Researcher: The target is a bacterial sulfurtransferase of the TusA family: MSSKDQTDSVKTAPSPSVEAATLVPDVRLDAGLSGCGELTLLIFQAMKQLAPGQTLEVLAYDLAASVDIPAWCRQTRNSLLITDLATRPQRFVIQKQR

The starting antibody Fv, numbered sequentially along each chain, is: VH: QVQLQESGPGLVKPSETLSLTCTVSGGSITSGDYDWGWIRQPPGKGLEWIGSIILGRIEYYNPSLKSRVTISVDTSKNQFSLKMNSMTAADTAVYYCARAGVEDPGDDEPLLLLGFDYWGQGTLVTVSS VL: QSALTQPPSVSGAPGQRVAISCTGSSANIDAGSEFHWYQQLPRTAPKLLIYGNSKRASGVPDRFSGSQSGTSASLVITGLQPEDEADYFCQSGAGSFTNIVFGTGTKVTVL

Structure prediction before any mutation:
């Protein structure tokens, strides 16, 4: 339904070779200890504020986020650009596709 | 009746980090009905939105400032805070915290902002050596 | 470069009508965006005057009215009073929160 012109005119997306240190997300979600359905609801609410090409950073303390967020991205067909499981909170960057 | 009050230093040296806190009474900063924002006004100039937070969790930033701004919350004190690093003389301004209503039109539509209806009194921050 | 454009000043005699334009563009304002207006008296915080394009905030007299057309908005003050001398700012709540934009401001002078 969305026009191709609209996807071409959105804010410039980062290059495919973007490094984690240089990416400044458009929206940040501090998910805290939220997990399961609450986490996915928060991600949905944050993602609907974005135009295609914009990015969401998710900071999550719930260790299941390392399973749940990639699965959400696959199901909704959004790109998971960064997964950093070595930090507390864990850090994910999602790019809105449509 | 909701009240907002800014607190923090009035003088910051160049290159240092500004830290301001907004204390909210008469309402919860984690309510999904409201956006809690920081807005500044250089002397004799207009208003500039810095960033906002909703649900105490989801932070949005002015694209021109986002690389050096962080908003955080302390829900136990019903406070939200602004940190702005790498301050310069151009950042000298009155800093306000403010609340805006939010409507959810449903479906995939973005939330709608309903104007900032309560403001703090503002705090002048001067960047000088 | 995301600011909404307003005239720097307008003036009128008591009892007259003044209008303040607020001009956006499709680059920063979606067609369904709503506009809000603020009054700022000297040395005070801004006060919400009009929200949702045309709705008056509590306690705002009917001589203040707002309207919207496309990516632009207008504030009209009829029956201008000396206490209306202030700065006025528009603001658009674009469909996403990532583009909250204030106008450049208009000083209203009562002659």
């Amino acid at each position: 339904m969305s026009s191709k012109d609209q996807t071409d005119s959105v804010k410039t997306a980062p290059s495919p070779s973007v490094e984690a240190a240089t990416l400044v997300p458009d929206v940040r979600l501090d998910a805290g200890l939220s997990g399961c359905g609450e986490l996915t609801l928060l991600i949905f609410q944050a993602m609907k504020q974005l135009a295609p090409g914009q990015t969401l950073e998710v900071l999550a303390y719930d260790l299941a986020a390392s399973v749940d967020i990639p699965a959400w991205c696959r199901q909704t067909r959004n790109s998971l650009l960064i997964t950093d499981l070595a930090t507390r909170p864990q850090r994910f960057v999602i790019q809105k596709q449509r | 009746q909701v009240q907002l009050q800014e607190s923090g230093p009035g003088l910051v040296k160049p290159s240092e980090t500004l830290s301001l806190t907004c204390t909210v009474s008469g309402g919860s900063i984690t309510s999904g009905d409201y956006d809690w924002g920081w807005i500044r006004q250089p002397p004799g100039k207009g208003l500039e939105w810095i960033g906002s937070i909703i649900l105490g969790r989801i932070e949005y930033y002015n694209p021109s400032l986002k690389s050096r701004v962080t908003i955080s919350v302390d829900t136990s004190k019903n406070q939200f805070s602004l940190k702005m690093n790498s301050m310069t003389a151009a950042d000298t301004a009155v800093y306000y915290c403010a609340r805006a209503g939010v409507e959810d039109p449903g479906d995939d539509e973005p939330l709608l902002l309903l104007g900032f209806d309560y403001w703090g009194q503002g705090t002048l921050v001067t960047v000088s050596s | 470069q995301s600011a909404l454009t307003q005239p720097p000043s307008v003036s009128g005699a008591p009892g007259q009508r003044v209008a303040i334009s607020c001009t956006g563009s499709s680059a920063n304002i979606d067609a369904g965006s709503e506009f809000h207006w603020y009054q700022q008296l000297p040395r005070t915080a801004p006060k919400l005057l009009i929200y949702g394009n045309s709705k008056r905030a509590s306690g705002v007299p009917d001589r203040f009215s707002g309207s919207q057309s496309g990516t632009s908005a207008s504030l009209v003050i009829t029956g201008l009073q000396p206490e209306d001398e202030a700065d006025y700012f528009c603001q658009s709540g674009a469909g996403s929160f990532t583009n909250i934009v204030f106008g450049t401001g208009t000083k209203v002078t009562v002659l």

Modeller: All the structures and binding effects here are computed predictions, not measurements.

Researcher: With heavy L55H and E59Q, is the mutant a stronger or weaker binder?

Modeller: Neither; it is predicted to be comparable, so the starting design stays. Heavy Q59 loses the salt bridge to target R28 but keeps the backbone hydrogen bond and packing, suggesting the charge is dispensable. Heavy 55 merely goes from grazing target L42 to grazing Q45.

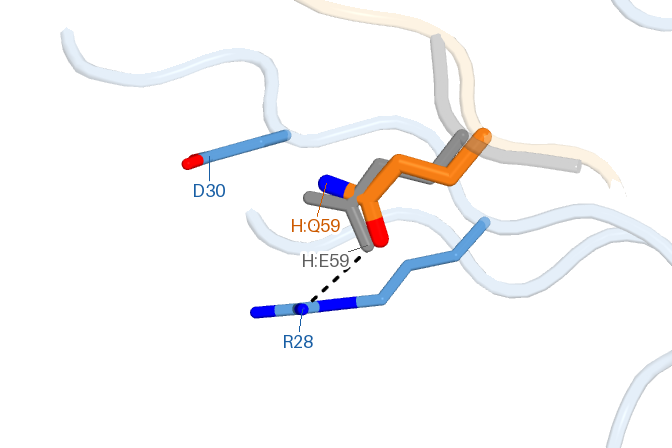
Heavy E59Q beside target R28 and D30, with the old side chain gray, the new one orange and target residues blue. Here and below, any dashes link polar atoms that lie close in one sampled model; the description keeps to bonds found in a majority of the models.

Researcher: Would heavy L55Y with I58T bind less well than the start?

Modeller: Yes, far less well in the prediction, with no reliable placement. Heavy I58 in CDR-H2 rests against target A46, and smaller, polar threonine may suit that spot poorly, though the bulky tyrosine could also be responsible.

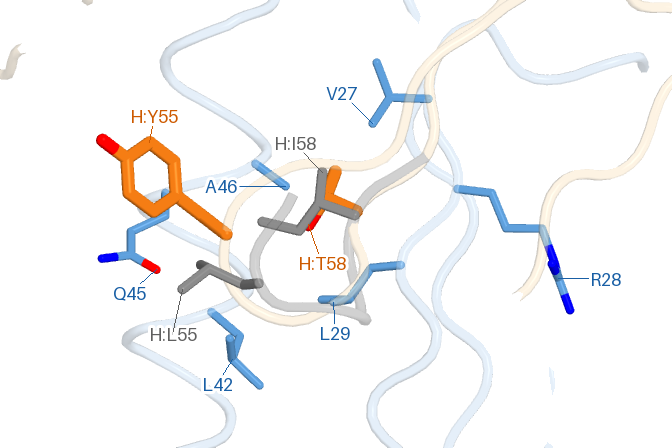
Heavy I58T and L55Y laid onto the earlier pose, near target V27, L29, L42 and A46.

Researcher: Any binding benefit from heavy Y60F with light D30G?

Modeller: Yes, a predicted benefit, and both carry forward. Heavy F60 lies against target V27 and Q49 as tyrosine did, while light 30 has no steady contact either way. Shedding the hydroxyl may suit the nonpolar valine, but the contacts don't explain the gain.

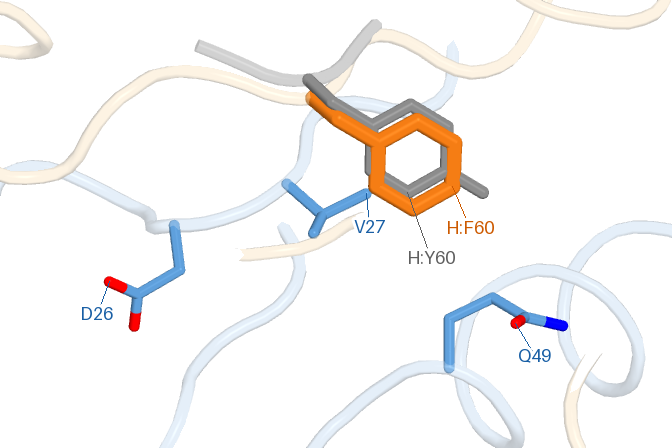
Heavy Y60F with target D26, V27 and Q49.

Researcher: True or false: heavy R57W and L111Y with light S96N bind less well than the best design so far.

Modeller: True; predicted binding is far weaker, with no trustworthy structure. Beforehand, heavy R57 hydrogen-bonds to target D30, A31 and S34, and heavy L111 and light S96 to target Q49. Disturbing either patch could account for it.

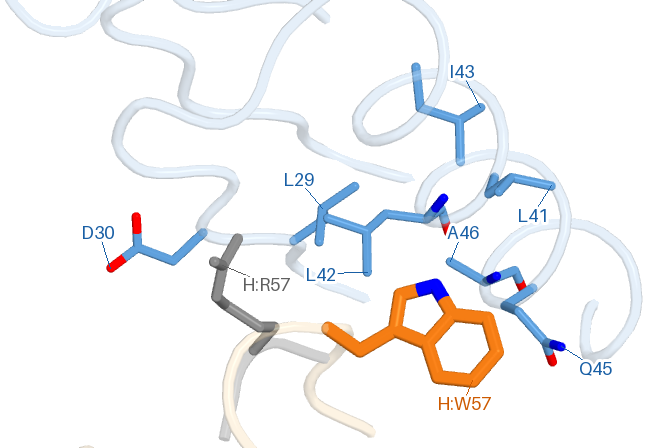
Heavy R57W laid onto the earlier pose, near target L29, D30 and L42.

Researcher: Stronger or weaker with heavy R57L and F60Y plus light I29V?

Modeller: Much weaker, as modelled, and the placement is uncertain. Tyrosine at heavy 60 is tolerated in the start and light I29 has no steady contact, so I mainly suspect the loss of arginine's hydrogen-bonding side chain.

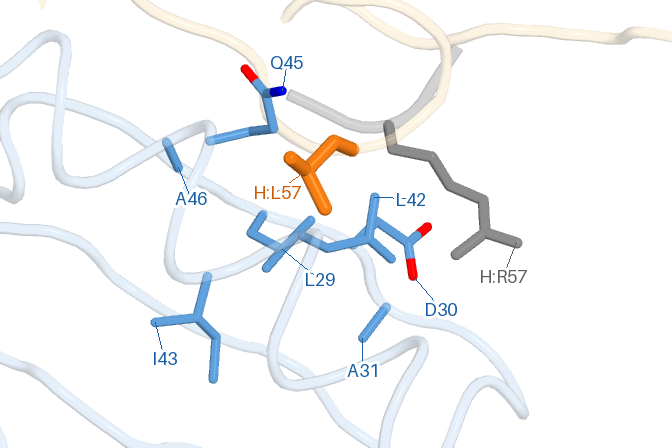
Heavy R57L laid onto the earlier pose, near target D30, A31 and L42.

Researcher: Would heavy E109N with light F97W bind less well?

Modeller: Yes, by a wide predicted margin. Light 97 goes from brushing target Q49 to a backbone hydrogen bond with it. However, heavy D104, D107 and residue 109 lose their bonds to target K48, and heavy L111 its bond to target Q49, suggesting that CDR-H3 is displaced.

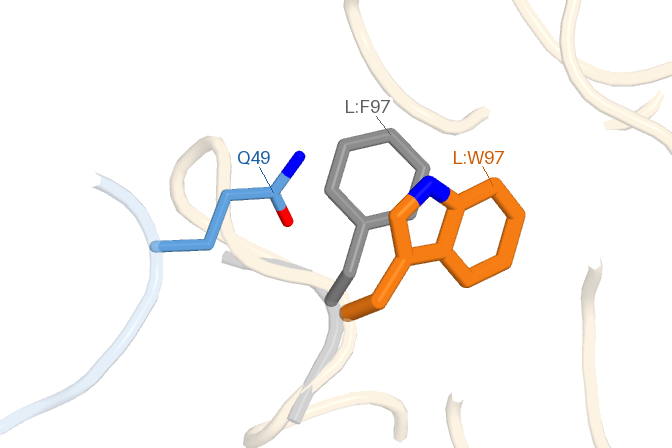
Light F97W with target Q49.

Researcher: Any benefit from heavy R57Y, D104A and D108G?

Modeller: None; they are a large predicted liability, and the antibody sits differently. Heavy 57 loses its hydrogen bonds around target D30, heavy 104 its salt bridge to target K48, and heavy 108 its faint touch on target F44 and K48. Their effects can't be separated.

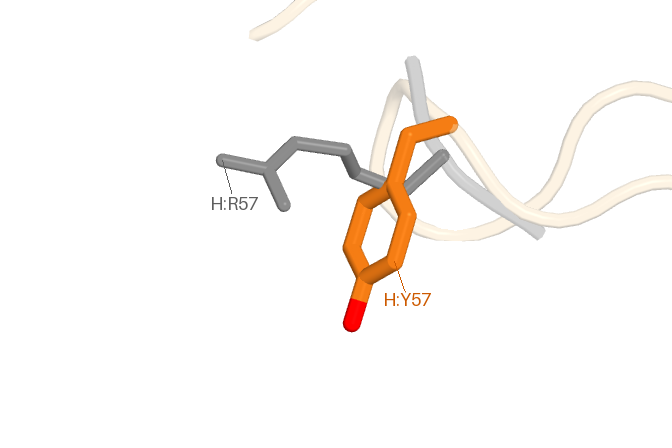
Heavy R57Y, with the old binder laid onto the new pose and no target residue close enough to draw.

Researcher: True or false: heavy R57L with light S96G weakens binding.

Modeller: True, greatly so in the prediction. Heavy L57 only skims target R28, L29 and D30, without arginine's hydrogen bonds, and light G96 loses serine's bond to target Q49. New packing of light F97 against that glutamine apparently cannot compensate.

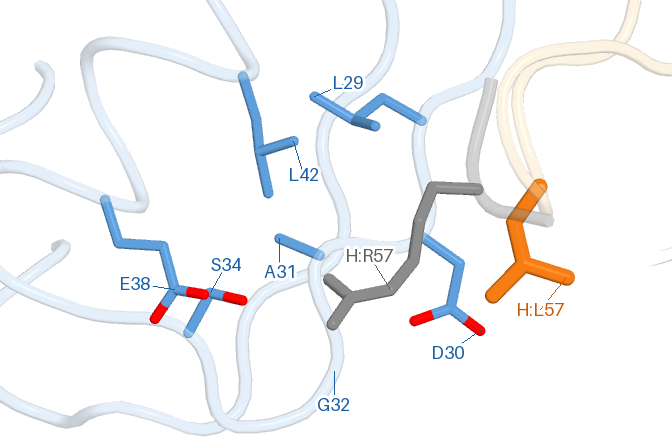
Heavy R57L with target L29, D30, A31 and S34.

Researcher: Would you call heavy P110V with light F97W stronger or weaker?

Modeller: Far weaker, by prediction. Heavy 110 stops brushing target K48 and Q49. Light W97 again gains a backbone bond to target Q49, while heavy D104, D107 and E109 let go of target K48. The repeated pattern suggests that tryptophan crowds CDR-H3, though losing the rigid proline may contribute.

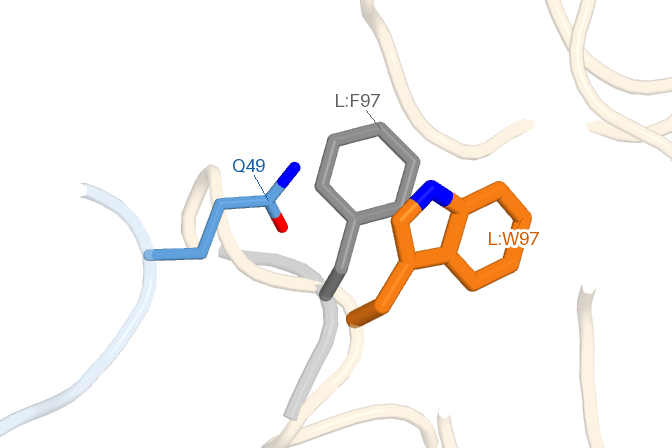
Light F97W beside target Q49.

Researcher: Would heavy L111D with light F97I bind less well than the best design so far?

Modeller: No, it is predicted to bind better, and both are kept. Heavy D111 retains leucine's backbone bond and packing with target Q49, and adds a hydrogen bond to it and a salt bridge to target K48. Light I97 and T98 in CDR-L3 now nestle against target Q49, though heavy D107 and E109 lose backbone bonds to target K48. Aspartate plausibly suits this polar, positive patch, but either substitution may drive the gain.

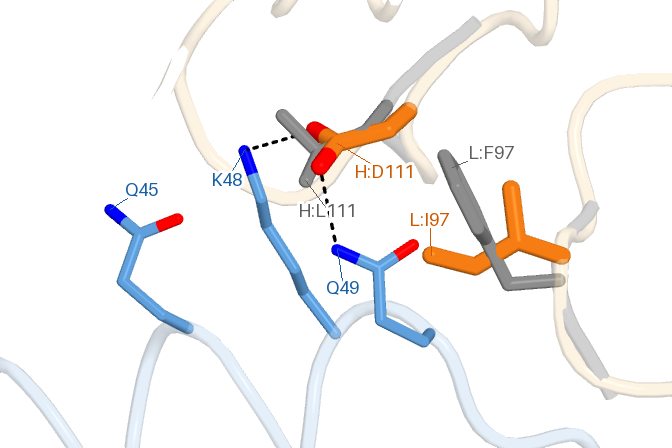
Heavy L111D and light F97I with target Q45, K48 and Q49.

Researcher: Any benefit from heavy E59Y with Y61N?

Modeller: None; computed binding falls sharply. Heavy Y59 keeps the backbone bond and packing with target R28 but not the salt bridge, and heavy 61 no longer grazes target D26 and R28. Glutamine at heavy 59 is tolerated, so charge alone is an unlikely cause. Heavy D104 and D111 both lose salt bridges to target K48, hinting at a wider shift.

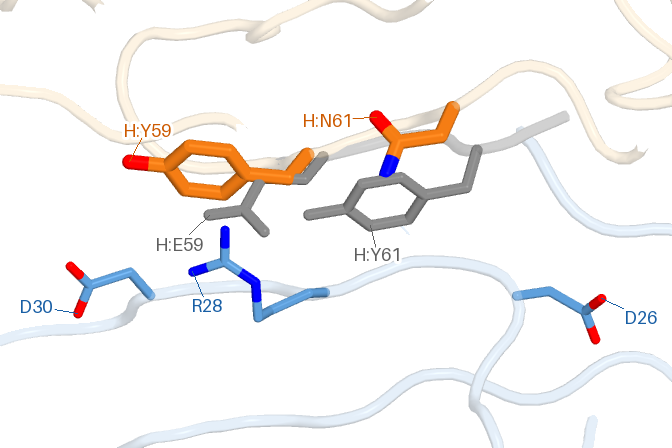
Heavy E59Y and Y61N with target D26, R28 and D30.

Researcher: True or false: with heavy I58L and F60M, the antibody no longer binds as well.

Modeller: True, and the modelled loss is large. Heavy 58 still meets target A46 but trades Q45 for V27 and L29. Heavy M60 gives up the ring's packing on target V27 and Q49, only skimming D26. Heavy R57 loses bonds to target D30 and S34, and heavy D111 its salt bridge, so shape seems to matter even among hydrophobic residues.

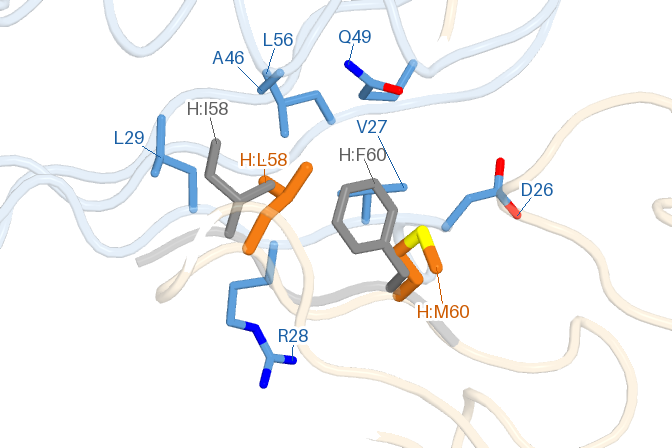
Heavy I58L and F60M with target D26, V27, L29, A46 and Q49.

Researcher: Stronger or weaker with heavy I54Y and light G95H?

Modeller: Much weaker in the prediction. Neither original residue has a steady contact, and both larger replacements just reach target Q49. Light S96 and T98 gain hydrogen bonds, but light I97 and T98 stop packing against that glutamine, perhaps through crowding.

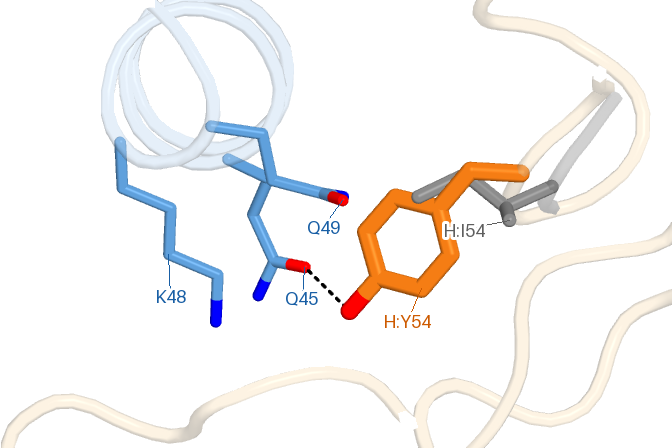
Heavy I54Y with target Q45, K48 and Q49.

Researcher: Would the mutant with heavy L55H and F60R bind less well?

Modeller: Yes, far less well, as computed. Heavy H55 picks up only a faint touch on target Q45, as in the first mutant, so I suspect the arginine. It lies against target V27 and Q49 like phenylalanine, but puts a charge beside the valine. Heavy D111 also loses its backbone bond and packing with target Q49.

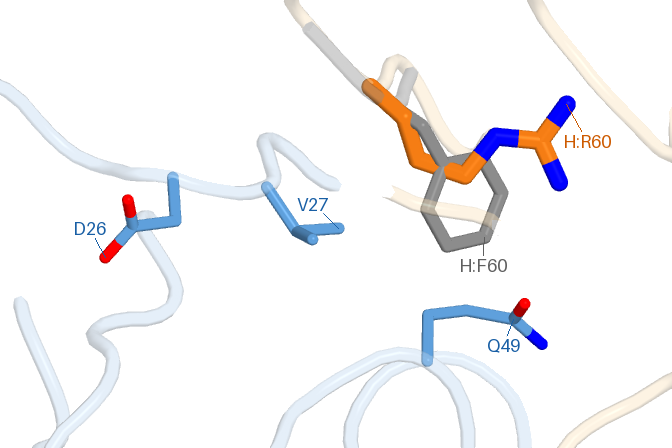
Heavy F60R with target D26, V27 and Q49.

Researcher: Any benefit from heavy L55V with R57K?

Modeller: None; the pair is a major predicted liability, with no dependable binding mode. Heavy L55 has no steady contact to lose, which points to the lysine. It keeps the positive charge, but probably cannot reproduce the hydrogen bonds that arginine's branched tip offers target D30, A31 and S34.

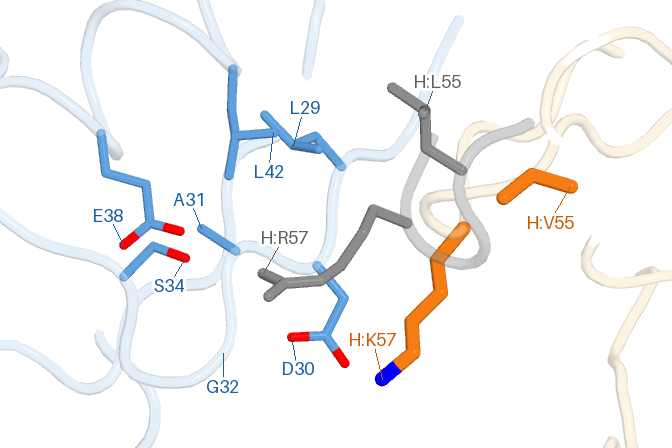
Heavy R57K and L55V with target D30, A31, S34 and L42.

Researcher: True or false: heavy D35L and D104Q with light G93T weaken binding.

Modeller: False; predicted binding improves, and all three carry forward. Heavy Q104 only brushes target K48, giving up a salt bridge, while heavy D111 keeps its own. Heavy 35 and light 93 have no steady target contact before or after. Heavy L55 and R57 now press against target Q45 and L42 respectively, so the loops may settle differently, but the contacts don't single out a cause.

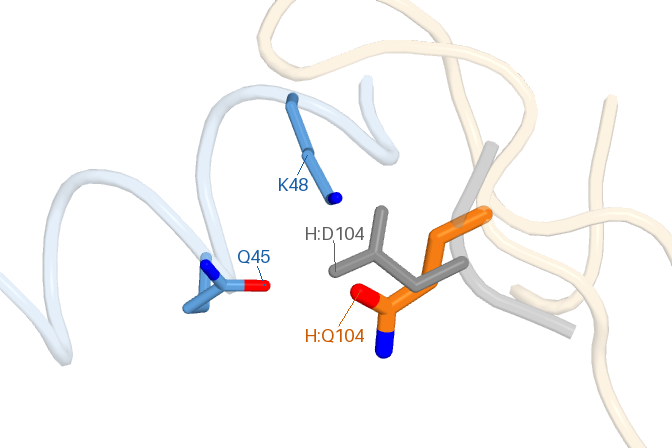
Heavy D104Q with target Q45 and K48.

Researcher: Is heavy P110D with light I97V stronger or weaker?

Modeller: Far weaker, as modelled. Light V97 still rests against target Q49, while heavy 110 loses its slight touch on target K48 and Q49, and heavy L55 comes off target Q45. Hydrogen bonds are both gained and lost elsewhere, so the contacts explain little. Proline may hold CDR-H3 in shape, which would also fit the heavy P110V result.

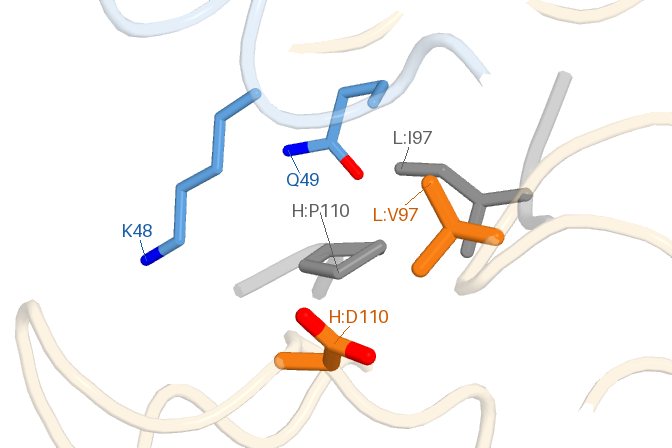
Light I97V and heavy P110D with target K48 and Q49.

Researcher: Would heavy F60P with light S96G bind less well than the best design so far?

Modeller: Yes, it is expected to bind less well. Heavy P60 only grazes target D26 and V27, where phenylalanine covers V27 and Q49, and light G96 loses the hydrogen bond to target Q49's backbone. New heavy-chain contacts with target V24 and D26 may soften the loss.

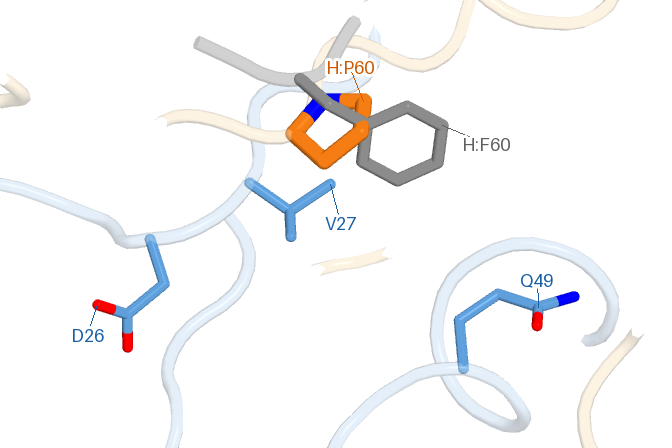
Heavy F60P with target D26, V27 and Q49.

Researcher: Which design is best overall?

Modeller: The one with heavy D35L, Y60F, D104Q and L111D and light D30G, G93T and F97I. It has a confidently modelled interface and is predicted to bind far better than the start: VH: QVQLQESGPGLVKPSETLSLTCTVSGGSITSGDYLWGWIRQPPGKGLEWIGSIILGRIEFYNPSLKSRVTISVDTSKNQFSLKMNSMTAADTAVYYCARAGVEQPGDDEPDLLLGFDYWGQGTLVTVSS VL: QSALTQPPSVSGAPGQRVAISCTGSSANIGAGSEFHWYQQLPRTAPKLLIYGNSKRASGVPDRFSGSQSGTSASLVITGLQPEDEADYFCQSTAGSITNIVFGTGTKVTVL

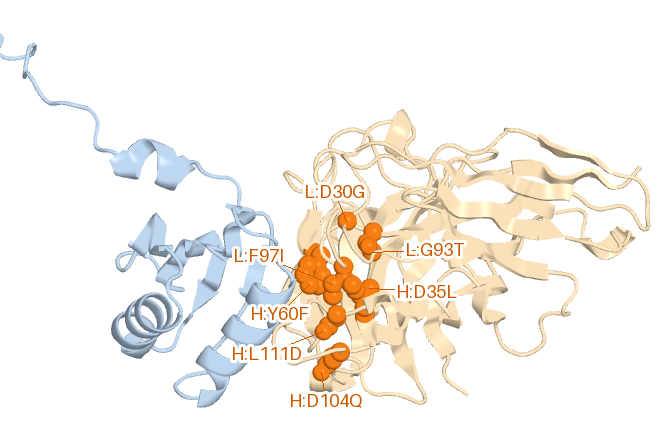
The final complex, with the target pale blue, the binder pale orange and side chains that differ from the start as orange spheres.

Researcher: What does this target want from a binder?

Modeller: The predictions favor two anchors, though substitutions always come in groups, so individual preferences are inferences. In one, CDR-H2 pairs its backbone with the target strand at R28 and D30. It favors arginine at heavy 57 for hydrogen bonds, isoleucine at heavy 58 against target Q45 and A46, and phenylalanine at heavy 60 against target V27 and Q49. Heavy 59 accepts glutamate or glutamine.

The other surrounds target K48 and Q49. There the predictions favor aspartate at heavy 111 to engage both, proline at heavy 110, a hydrogen-bonding serine at light 96 and isoleucine at light 97.

They disfavor replacing heavy R57, even with lysine, removing the ring at heavy 60, and adding bulk near target Q49 at heavy 54 or light 95 and 97. A new contact seems worth little when it loosens either anchor.